# A helical minibinder against an acidic surface of YbjP/YqhG

This site on the YbjP/YqhG family protein from Enterobacteriaceae poses an awkward chemical problem. It is mostly loop and rich in aspartate and glutamate, so a binder must pay for stripping water from groups that are content to stay solvated. Our starting point is a helical minibinder of 83 residues.

Target sequence: MKLLMFTSLLICTSAFATVSPTGPEAAALKFNHWYIAQLLKEKNPLTDYAGLKPYVTTGTIAALKKSNAVDPNTEDVPDSDMFIKAQDYSEDWRQIEIVSSDYDPVCMQVYVSFGTNKAHTVIDCMVQEGGAWKVQSVARQDILPNISLK

Starting binder: GEGEKMSEEDVRKVLFRLSLFKVPEKYIDKIIDVYEEKGEITYKEMKDLIINIMEEIEKTDPVLYKRQKKRLENIIKKLEAKL

In silico complex, binder last:
């Protein structure tokens, strides 16, 4: 009699997809939430190497340290933030969504949108380092016209 | 535009952005000196100060100007939205 109730429990478990809190999408989302929260608290995340360490690869932090050591008055430096690929941020960028992800032989490409209108999108190149998914690099997704070409 | 006074929070947000963008401290100090001397600053006054800084950078440091132009213009647009 009590064994028949276990079959109903098994049916309930088959109806739910599990969320992977350790997947590349979850890691990209956590990083970008942390990053934007730092900016909105008026803290510079680009010089917080200890704060970046859980989210960003060792090699990328080393590259960031090298970039931060360059005198911007004597060398041509990038005109945008390496992680958000923008020259400024907005209050509504606390709204962050994973748009999609796409496998590439180099990394997992995770598409991340910022803002209530999703007007700004980046591609986080996620790799595993030390058993954790971390940001290796970021590319800006160009804004394409909304066109219906088939 | 009107002479609406900036909150201390909005002044800090502007100063944080200038620091984050690596605007040279001498320009940031000019804004701080005006703010401390008057005890207050309006959105129009802040906008005018940033325009003047942008013009000075354009004249004296073309490399810095190329990097900073759009960033400073974005701050100006946010201040204009308050006017």
């Amino acid at each position: 009699m009590k064994l028949l109730m276990f079959t109903s429990l098994l049916i309930c478990t088959s109806a739910f997809a599990t969320v992977s809190p350790t997947g590349p999408e979850a890691a990209a989302l956590k990083f970008n939430h942390w990053y934007i929260a730092q900016l909105l608290k008026e803290k510079n995340p680009l010089t917080d190497y200890a704060g970046l360490k859980p989210y960003v690869t060792t090699g990328t932090i080393a590259a960031l340290k090298k970039s931060n050591a360059v005198d911007p008055n004597t060398e041509d430096v990038p005109d945008s933030d390496m992680f958000i690929k923008a020259q400024d941020y907005s209050e509504d960028w606390r709204q962050i969504e994973i748009v999609s992800s796409d496998y590439d032989p180099v990394c997992m490409q995770v598409y991340v949108s910022f803002g209530t209108n999703k007007a700004h999108t980046v591609i986080d190149c996620m790799v595993q380092e030390g058993g954790a998914w971390k940001v290796q690099s970021v590319a800006r997704q160009d804004i394409l016209p909304n066109i219906s070409l088939k | 535009g009107e002479g609406e006074k900036m909150s201390e929070e909005d002044v800090r947000k502007v100063l944080f952005r200038l620091s984050l963008f690596k605007v040279p401290e001498k320009y940031i100090d000019k804004i701080i000196d005006v703010y401390e001397e008057k005890g207050e600053i309006t959105y129009k006054e802040m906008k005018d100060l940033i325009i003047n800084i942008m013009e000075e950078i354009e004249k004296t440091d073309p490399v810095l100007y190329k990097r900073q132009k759009k960033r400073l213009e974005n701050i100006i647009k946010k201040l204009e939205a308050k006017l």

All structures and effects on binding here are computed, not measured. Each trial edits the running best, and every edited position belongs to the binder.

## Helix 1 against target Glu42 and Asp88

Trial 1 is p.Arg12Asn, in helix 1, where the arginine forms a salt bridge with target Glu42. The modeled complex suggests that the edit greatly loosens binding versus the running best, and the binder has no reliable placement. A short, neutral amide probably lacks both the reach and the charge to hold that carboxylate.

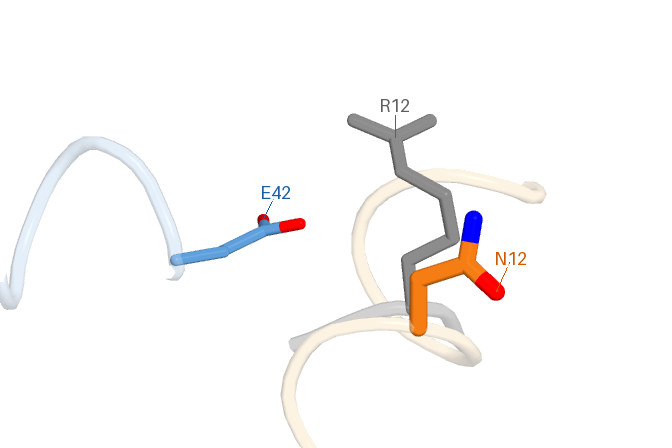
The p.Arg12Asn variant is overlaid on the earlier pose near target Glu42, with the old side chain gray, the new one orange and the target blue. Each close-up shows one of several predicted models, with close polar atoms joined by dashes; only those that persist from model to model count as bonds in the text.

Trial 2, p.Phe21Met, replaces a helix 1 ring that rests against target Gln87 and Asp88. The edit is worth a look, because it is predicted to impair binding severely. No convincing bound arrangement emerges. In this starting interface, the ring may provide support that a flexible methionine cannot.

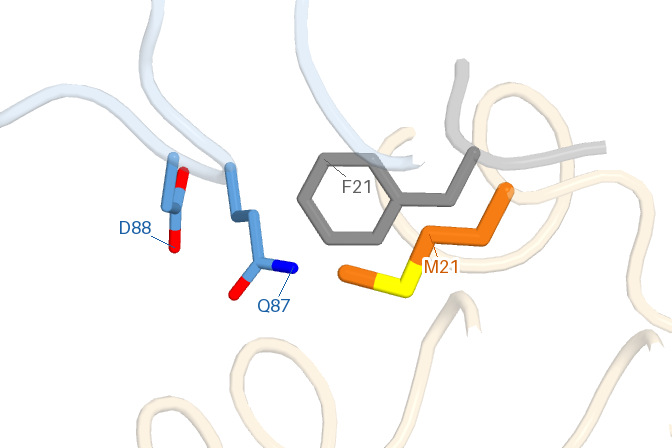
The p.Phe21Met variant is overlaid on the earlier pose beside target Gln87 and Asp88.

Trial 3, p.Phe16Gln, changes the helix 1 ring nestled among target Leu39, Glu42, Lys43 and Asn44. Predicted affinity declines from the running best, and the docking becomes uncertain. Phenylalanine presumably covers the leucine and the neighboring side-chain carbons better than a polar amide does.

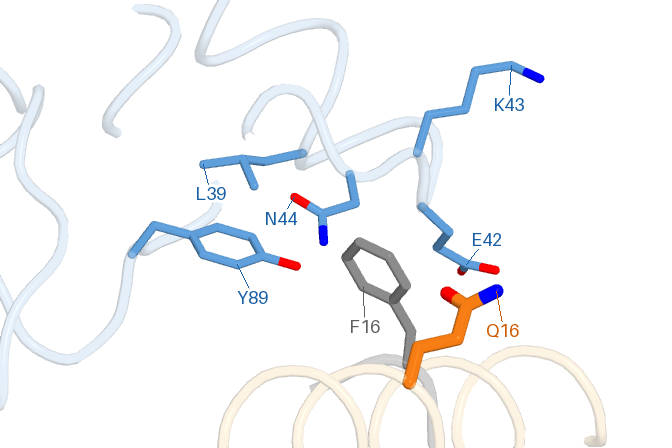
The p.Phe16Gln variant is overlaid on the earlier pose among target Leu39, Glu42, Lys43, Asn44 and Tyr89.

## Polar positions along the helices

Trial 4 combines p.Glu58Lys and p.Thr60Glu in helix 3, where neither original residue keeps a contact with the target. The model suggests that the pair loosens binding. The new side chains make no lasting contact either, so the interface does not explain the loss, and neither edit can be singled out.

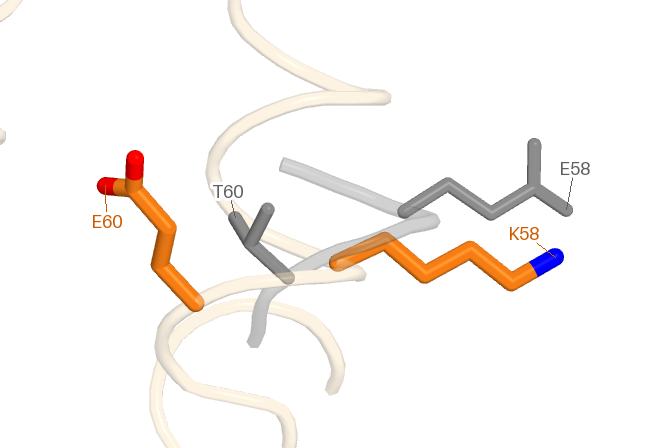
The edits p.Glu58Lys and p.Thr60Glu appear with no target residue close enough to draw.

Trial 5 is p.Arg71Trp, in helix 4, where the arginine lies against target Gln87. This edit deserves attention because it impairs computed binding. The binder's position is no longer well defined. A bulky, neutral indole may suit this polar, acidic neighborhood less well than a flexible cation.

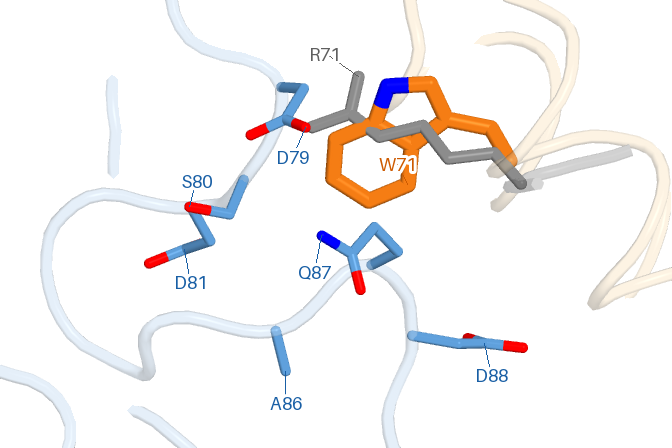
The edit p.Arg71Trp is shown with target Asp79, Ser80, Asp81, Ala86, Gln87 and Asp88.

Trial 6, p.Arg12Gln, returns to the arginine paired with target Glu42. Expected affinity falls far below the running best, with no dependable pose. Glutamine is longer than asparagine and still fails, which points to the charge, perhaps together with arginine's full reach. The starting design remains the running best.

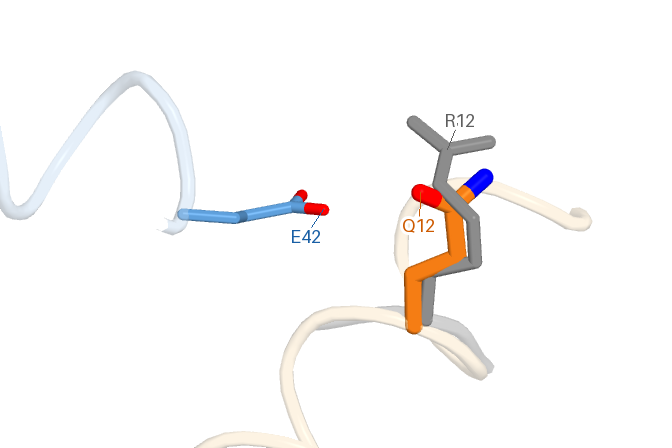
The p.Arg12Gln variant is overlaid on the earlier pose near target Glu42.

## Helices 3 and 4 and the target's Pro72 loop

Trial 7, p.Gln68Arg, alters a helix 4 glutamine with no regular partner on the target. The modeled complex suggests tighter binding, and the edit is carried forward. Arg68 donates a hydrogen bond to the backbone of target Pro72, taking over from binder Arg67. That neighbor also leaves target Val77 and Asp79 to bond with the Glu75 backbone and lean on Asp76, while binder Arg71 settles against target Asp79. The gain may come from this whole rearrangement, helped by extra positive charge beside an acidic loop.

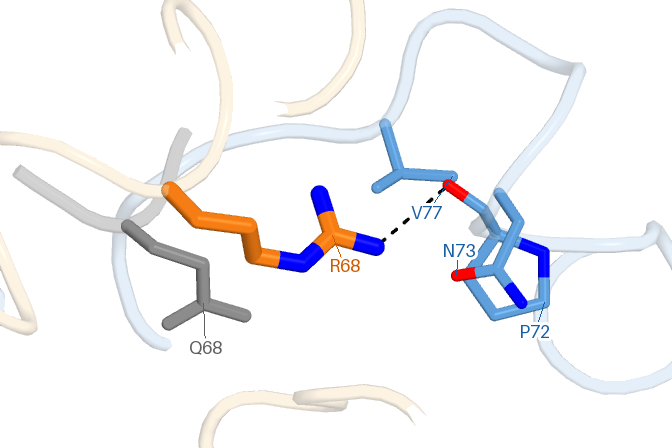
The edit p.Gln68Arg is shown with target Pro72, Asn73 and Val77.

Trial 8 is p.Met54Lys, at a helix 3 position that does not engage the target. It is notable for impairing predicted binding. Lysine finds no partner either, so contacts offer no explanation, though methionine might help the binder's own packing.

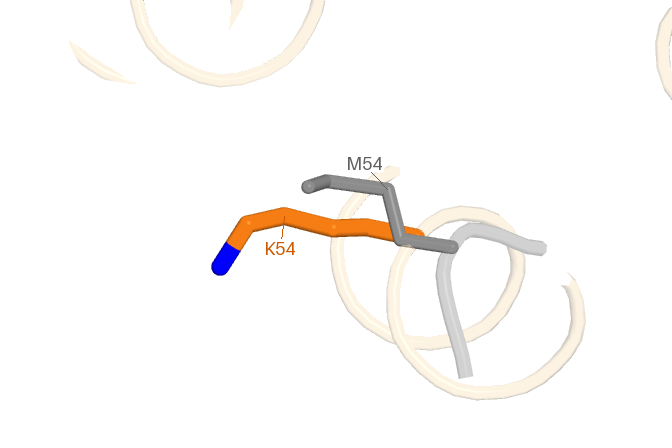
The edit p.Met54Lys appears with no target residue within drawing range.

Trial 9, p.Arg68Tyr, replaces the arginine bonded to the backbone of target Pro72. Computed affinity drops steeply from the running best. Tyrosine makes no persistent contact, binder Arg67 stops packing against target Asp76, and binder Arg71 loses a hydrogen bond to the target Gln87 backbone. A rigid, neutral ring apparently cannot stand in for a flexible, charged donor.

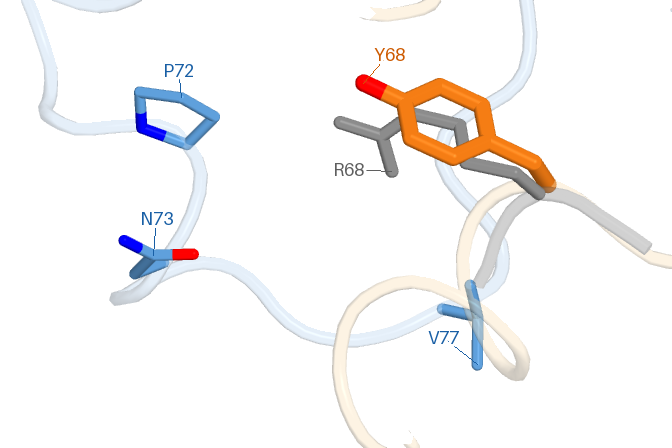
The edit p.Arg68Tyr is shown with target Pro72, Asn73 and Val77.

Trial 10 pairs p.Asp61Glu with p.Arg67Asn. Asp61, in a binder loop, has no steady partner, while Arg67 lies along target Glu75 and Asp76, bonding to the former's backbone and forming a salt bridge with the latter. The model suggests that the pair tightens binding, and both edits are kept.

Glu61 only grazes target Asn73, but Asn67 hydrogen-bonds to the target backbone at Pro72, Glu75 and Val77 and rests against Val77. Binder Lys66 now pairs with target Asp76, while binder Arg68 and Arg71 release target Pro72 and Asp79, respectively. An amide can both donate and accept hydrogen bonds, which plausibly suits exposed loop backbone, but the credit cannot be divided between the edits.

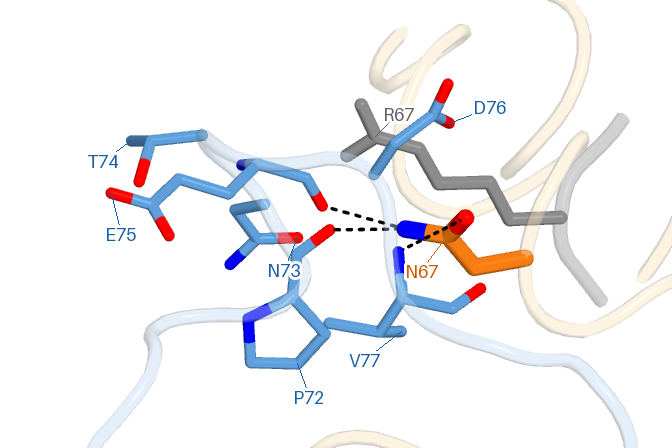
The edit p.Arg67Asn is shown against the target loop from Pro72 through Val77.

## Around target Asp88, Pro78 and Asn68

Trial 11, p.Phe21Arg, changes the ring that now sits against target Asp88. The edit is instructive, because it badly impairs predicted binding. Arg21 does form a salt bridge with Asp88 and a hydrogen bond to the target Gln87 backbone. However, binder Arg71 loses its own bond to that backbone and shifts to target Pro78 and Asp79, and binder Lys70 loses a salt bridge with Asp79. Another cation here may displace those of helix 4 at a net cost.

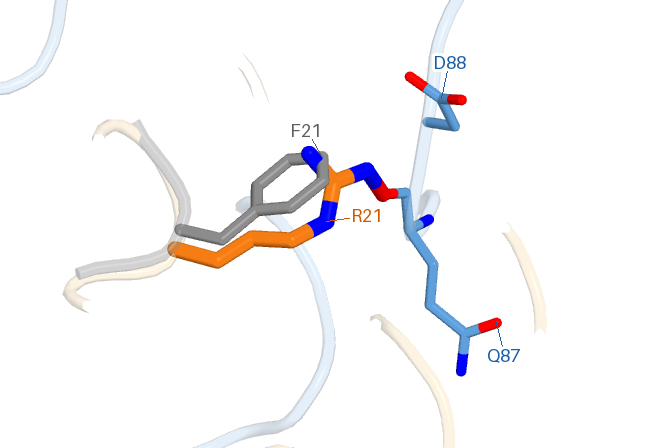
The edit p.Phe21Arg is shown with target Gln87 and Asp88.

Trial 12 applies p.Phe21Met to the current background, again removing the ring from target Asp88. Predicted affinity improves over the running best, and methionine stays. Met21 merely brushes target Pro72, while binder Arg68 gains a hydrogen bond to the target Pro78 backbone. Binder Leu20 comes off target Leu39, and binder Arg71 gives up its bond to the target Gln87 backbone.

The same edit is very costly in trial 2, so its effect depends on the intervening changes. Perhaps a firmer hold on the target loop makes the ring dispensable and lets a flexible side chain ease the fit.

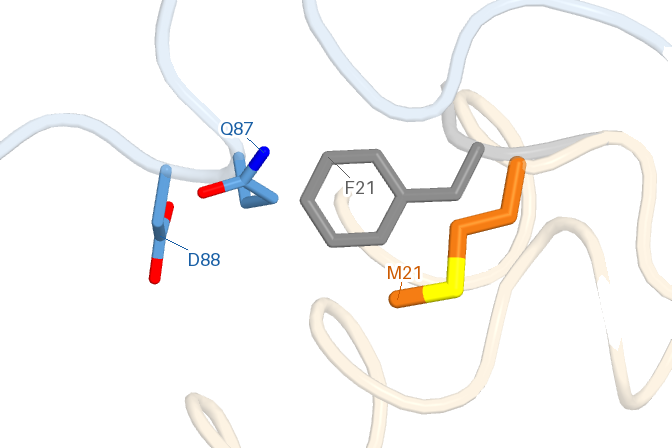
The edit p.Phe21Met is shown with target Gln87 and Asp88.

Trial 13, p.Arg68Asn, shortens the residue now bonded to the backbone of target Pro78. Modeling suggests much looser binding, with no trustworthy placement of the binder. Asparagine is probably too short, and it lacks the charge. Arginine has now outperformed glutamine, tyrosine and asparagine here.

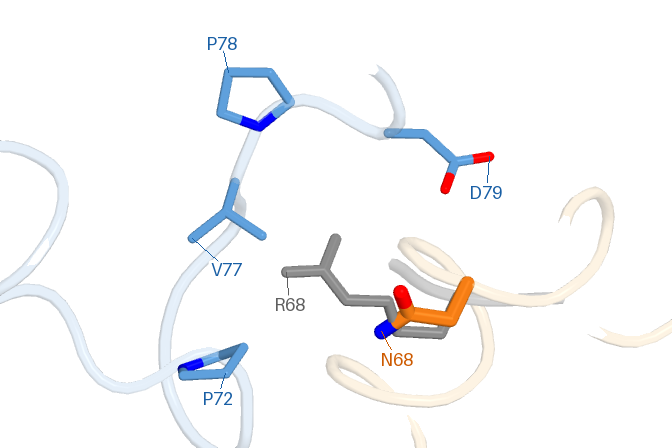
The p.Arg68Asn variant is overlaid on the earlier pose near target Pro72, Val77, Pro78 and Asp79.

Trial 14 is p.Lys22Met, in the loop after helix 1, where lysine hydrogen-bonds to the backbone of target Asn68 and lies against target Pro72. The edit merits a look because it sharply impairs computed binding. The pose is left unresolved. Methionine keeps a long nonpolar chain, so the missing ingredient is likely the charged, hydrogen-bonding tip.

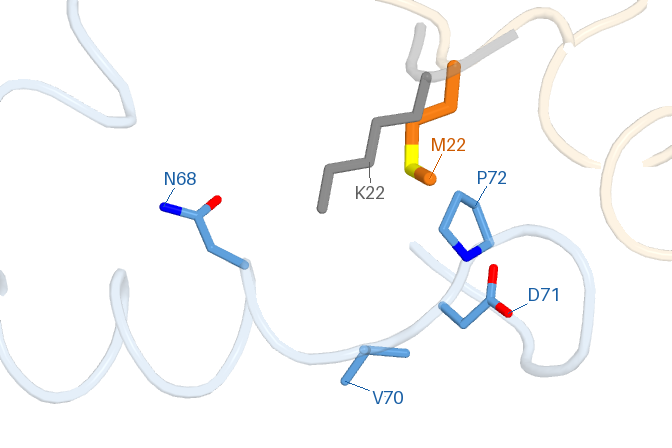
The p.Lys22Met variant is overlaid on the earlier pose near target Asn68, Val70, Asp71 and Pro72.

Trial 15, p.Lys22Arg, replaces the same lysine at target Asn68 and Pro72. Expected affinity rises above the running best, and the edit is retained. Arg22 bonds to the backbones of target Asn68 and Val70 and packs against Asn68 and Pro72. Its broad guanidinium probably spans carbonyls that lysine's ammonium cannot reach together.

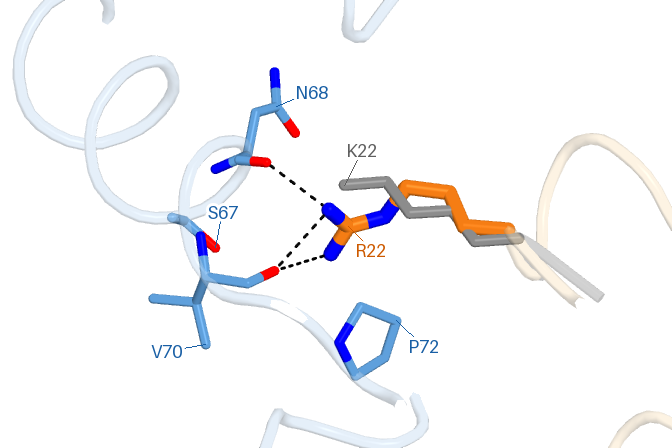
The edit p.Lys22Arg is shown with target Ser67, Asn68, Val70 and Pro72.

## The carboxylates of target Glu91 and Asp76

Trial 16, p.Lys13Arg, makes the same exchange in helix 1, where lysine forms a salt bridge with target Glu91. The modeled complex suggests looser binding than the running best. Arg13 keeps that salt bridge, so the contacts leave the decline unexplained.

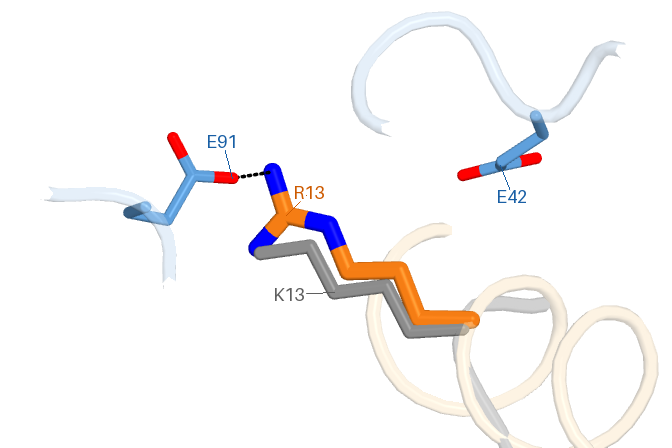
The edit p.Lys13Arg is shown with target Glu42 and Glu91.

Trial 17 combines p.Lys66Tyr and p.Asn67Arg in helix 4. Lys66 pairs with target Asp76, and Asn67 holds the target backbone at Pro72, Glu75 and Val77. The combination is worth examining, because it greatly impairs predicted binding. Tyr66 has no stable contact, and Arg67 takes over Asp76 without the backbone bonds. Binder Pro24 leaves target Asn73, and binder Val63 leaves target Thr74 and Glu75. New contacts from binder Leu20, Arg22 and Glu61 to target Leu39, Ser67 and Asn73, respectively, do not compensate. A poorer fit to the loop is the likely cause, although neither edit is tested alone.

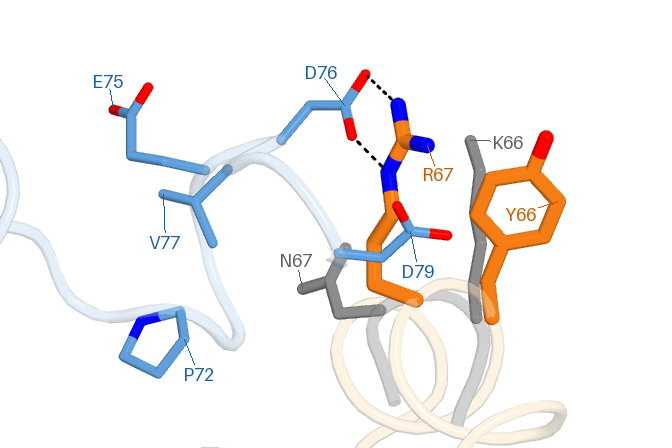
The edits p.Lys66Tyr and p.Asn67Arg are shown with target Pro72, Glu75, Asp76, Val77 and Asp79.

## The whole interface

The overall best is the design from trial 15, carrying p.Phe21Met, p.Lys22Arg, p.Asp61Glu, p.Arg67Asn and p.Gln68Arg. It is predicted to bind far better than the start, with a confidently modeled interface.

Final binder: GEGEKMSEEDVRKVLFRLSLMRVPEKYIDKIIDVYEEKGEITYKEMKDLIINIMEEIEKTEPVLYKNRKKRLENIIKKLEAKL

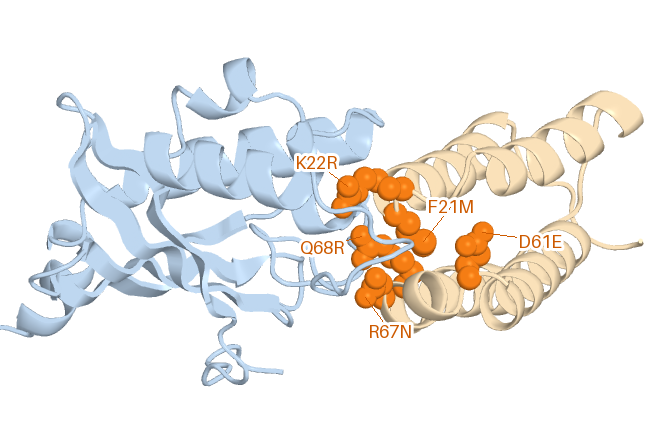
The final complex shows the target in pale blue and the binder in pale orange, with side chains that differ from the start as orange spheres.

The predictions favor a binder that meets the target's carboxylates with well-placed cations: Arg12 for target Glu42, Lys13 for Glu91 and Lys66 for Asp76, along with the untested Arg17 and Lys78 for Asp88. They also favor aromatic Phe16 over target Leu39 and flexible Arg71 against target Gln87. Along the target backbone from Asn68 to Pro78, they favor hydrogen-bonding side chains of matching length, with arginines at binder positions 22 and 68 and, alongside Glu61, a compact asparagine at 67. Methionine is preferred at binder position 21 only in the background with the remodeled loop contacts.

The predictions argue against neutral replacements at binder positions 12, 22 and 68, a polar amide at 16, tryptophan at 71 and arginine at 13 or 21. They also caution against treating helix 3 as free to change simply because the positions tried there make no lasting contact with the target.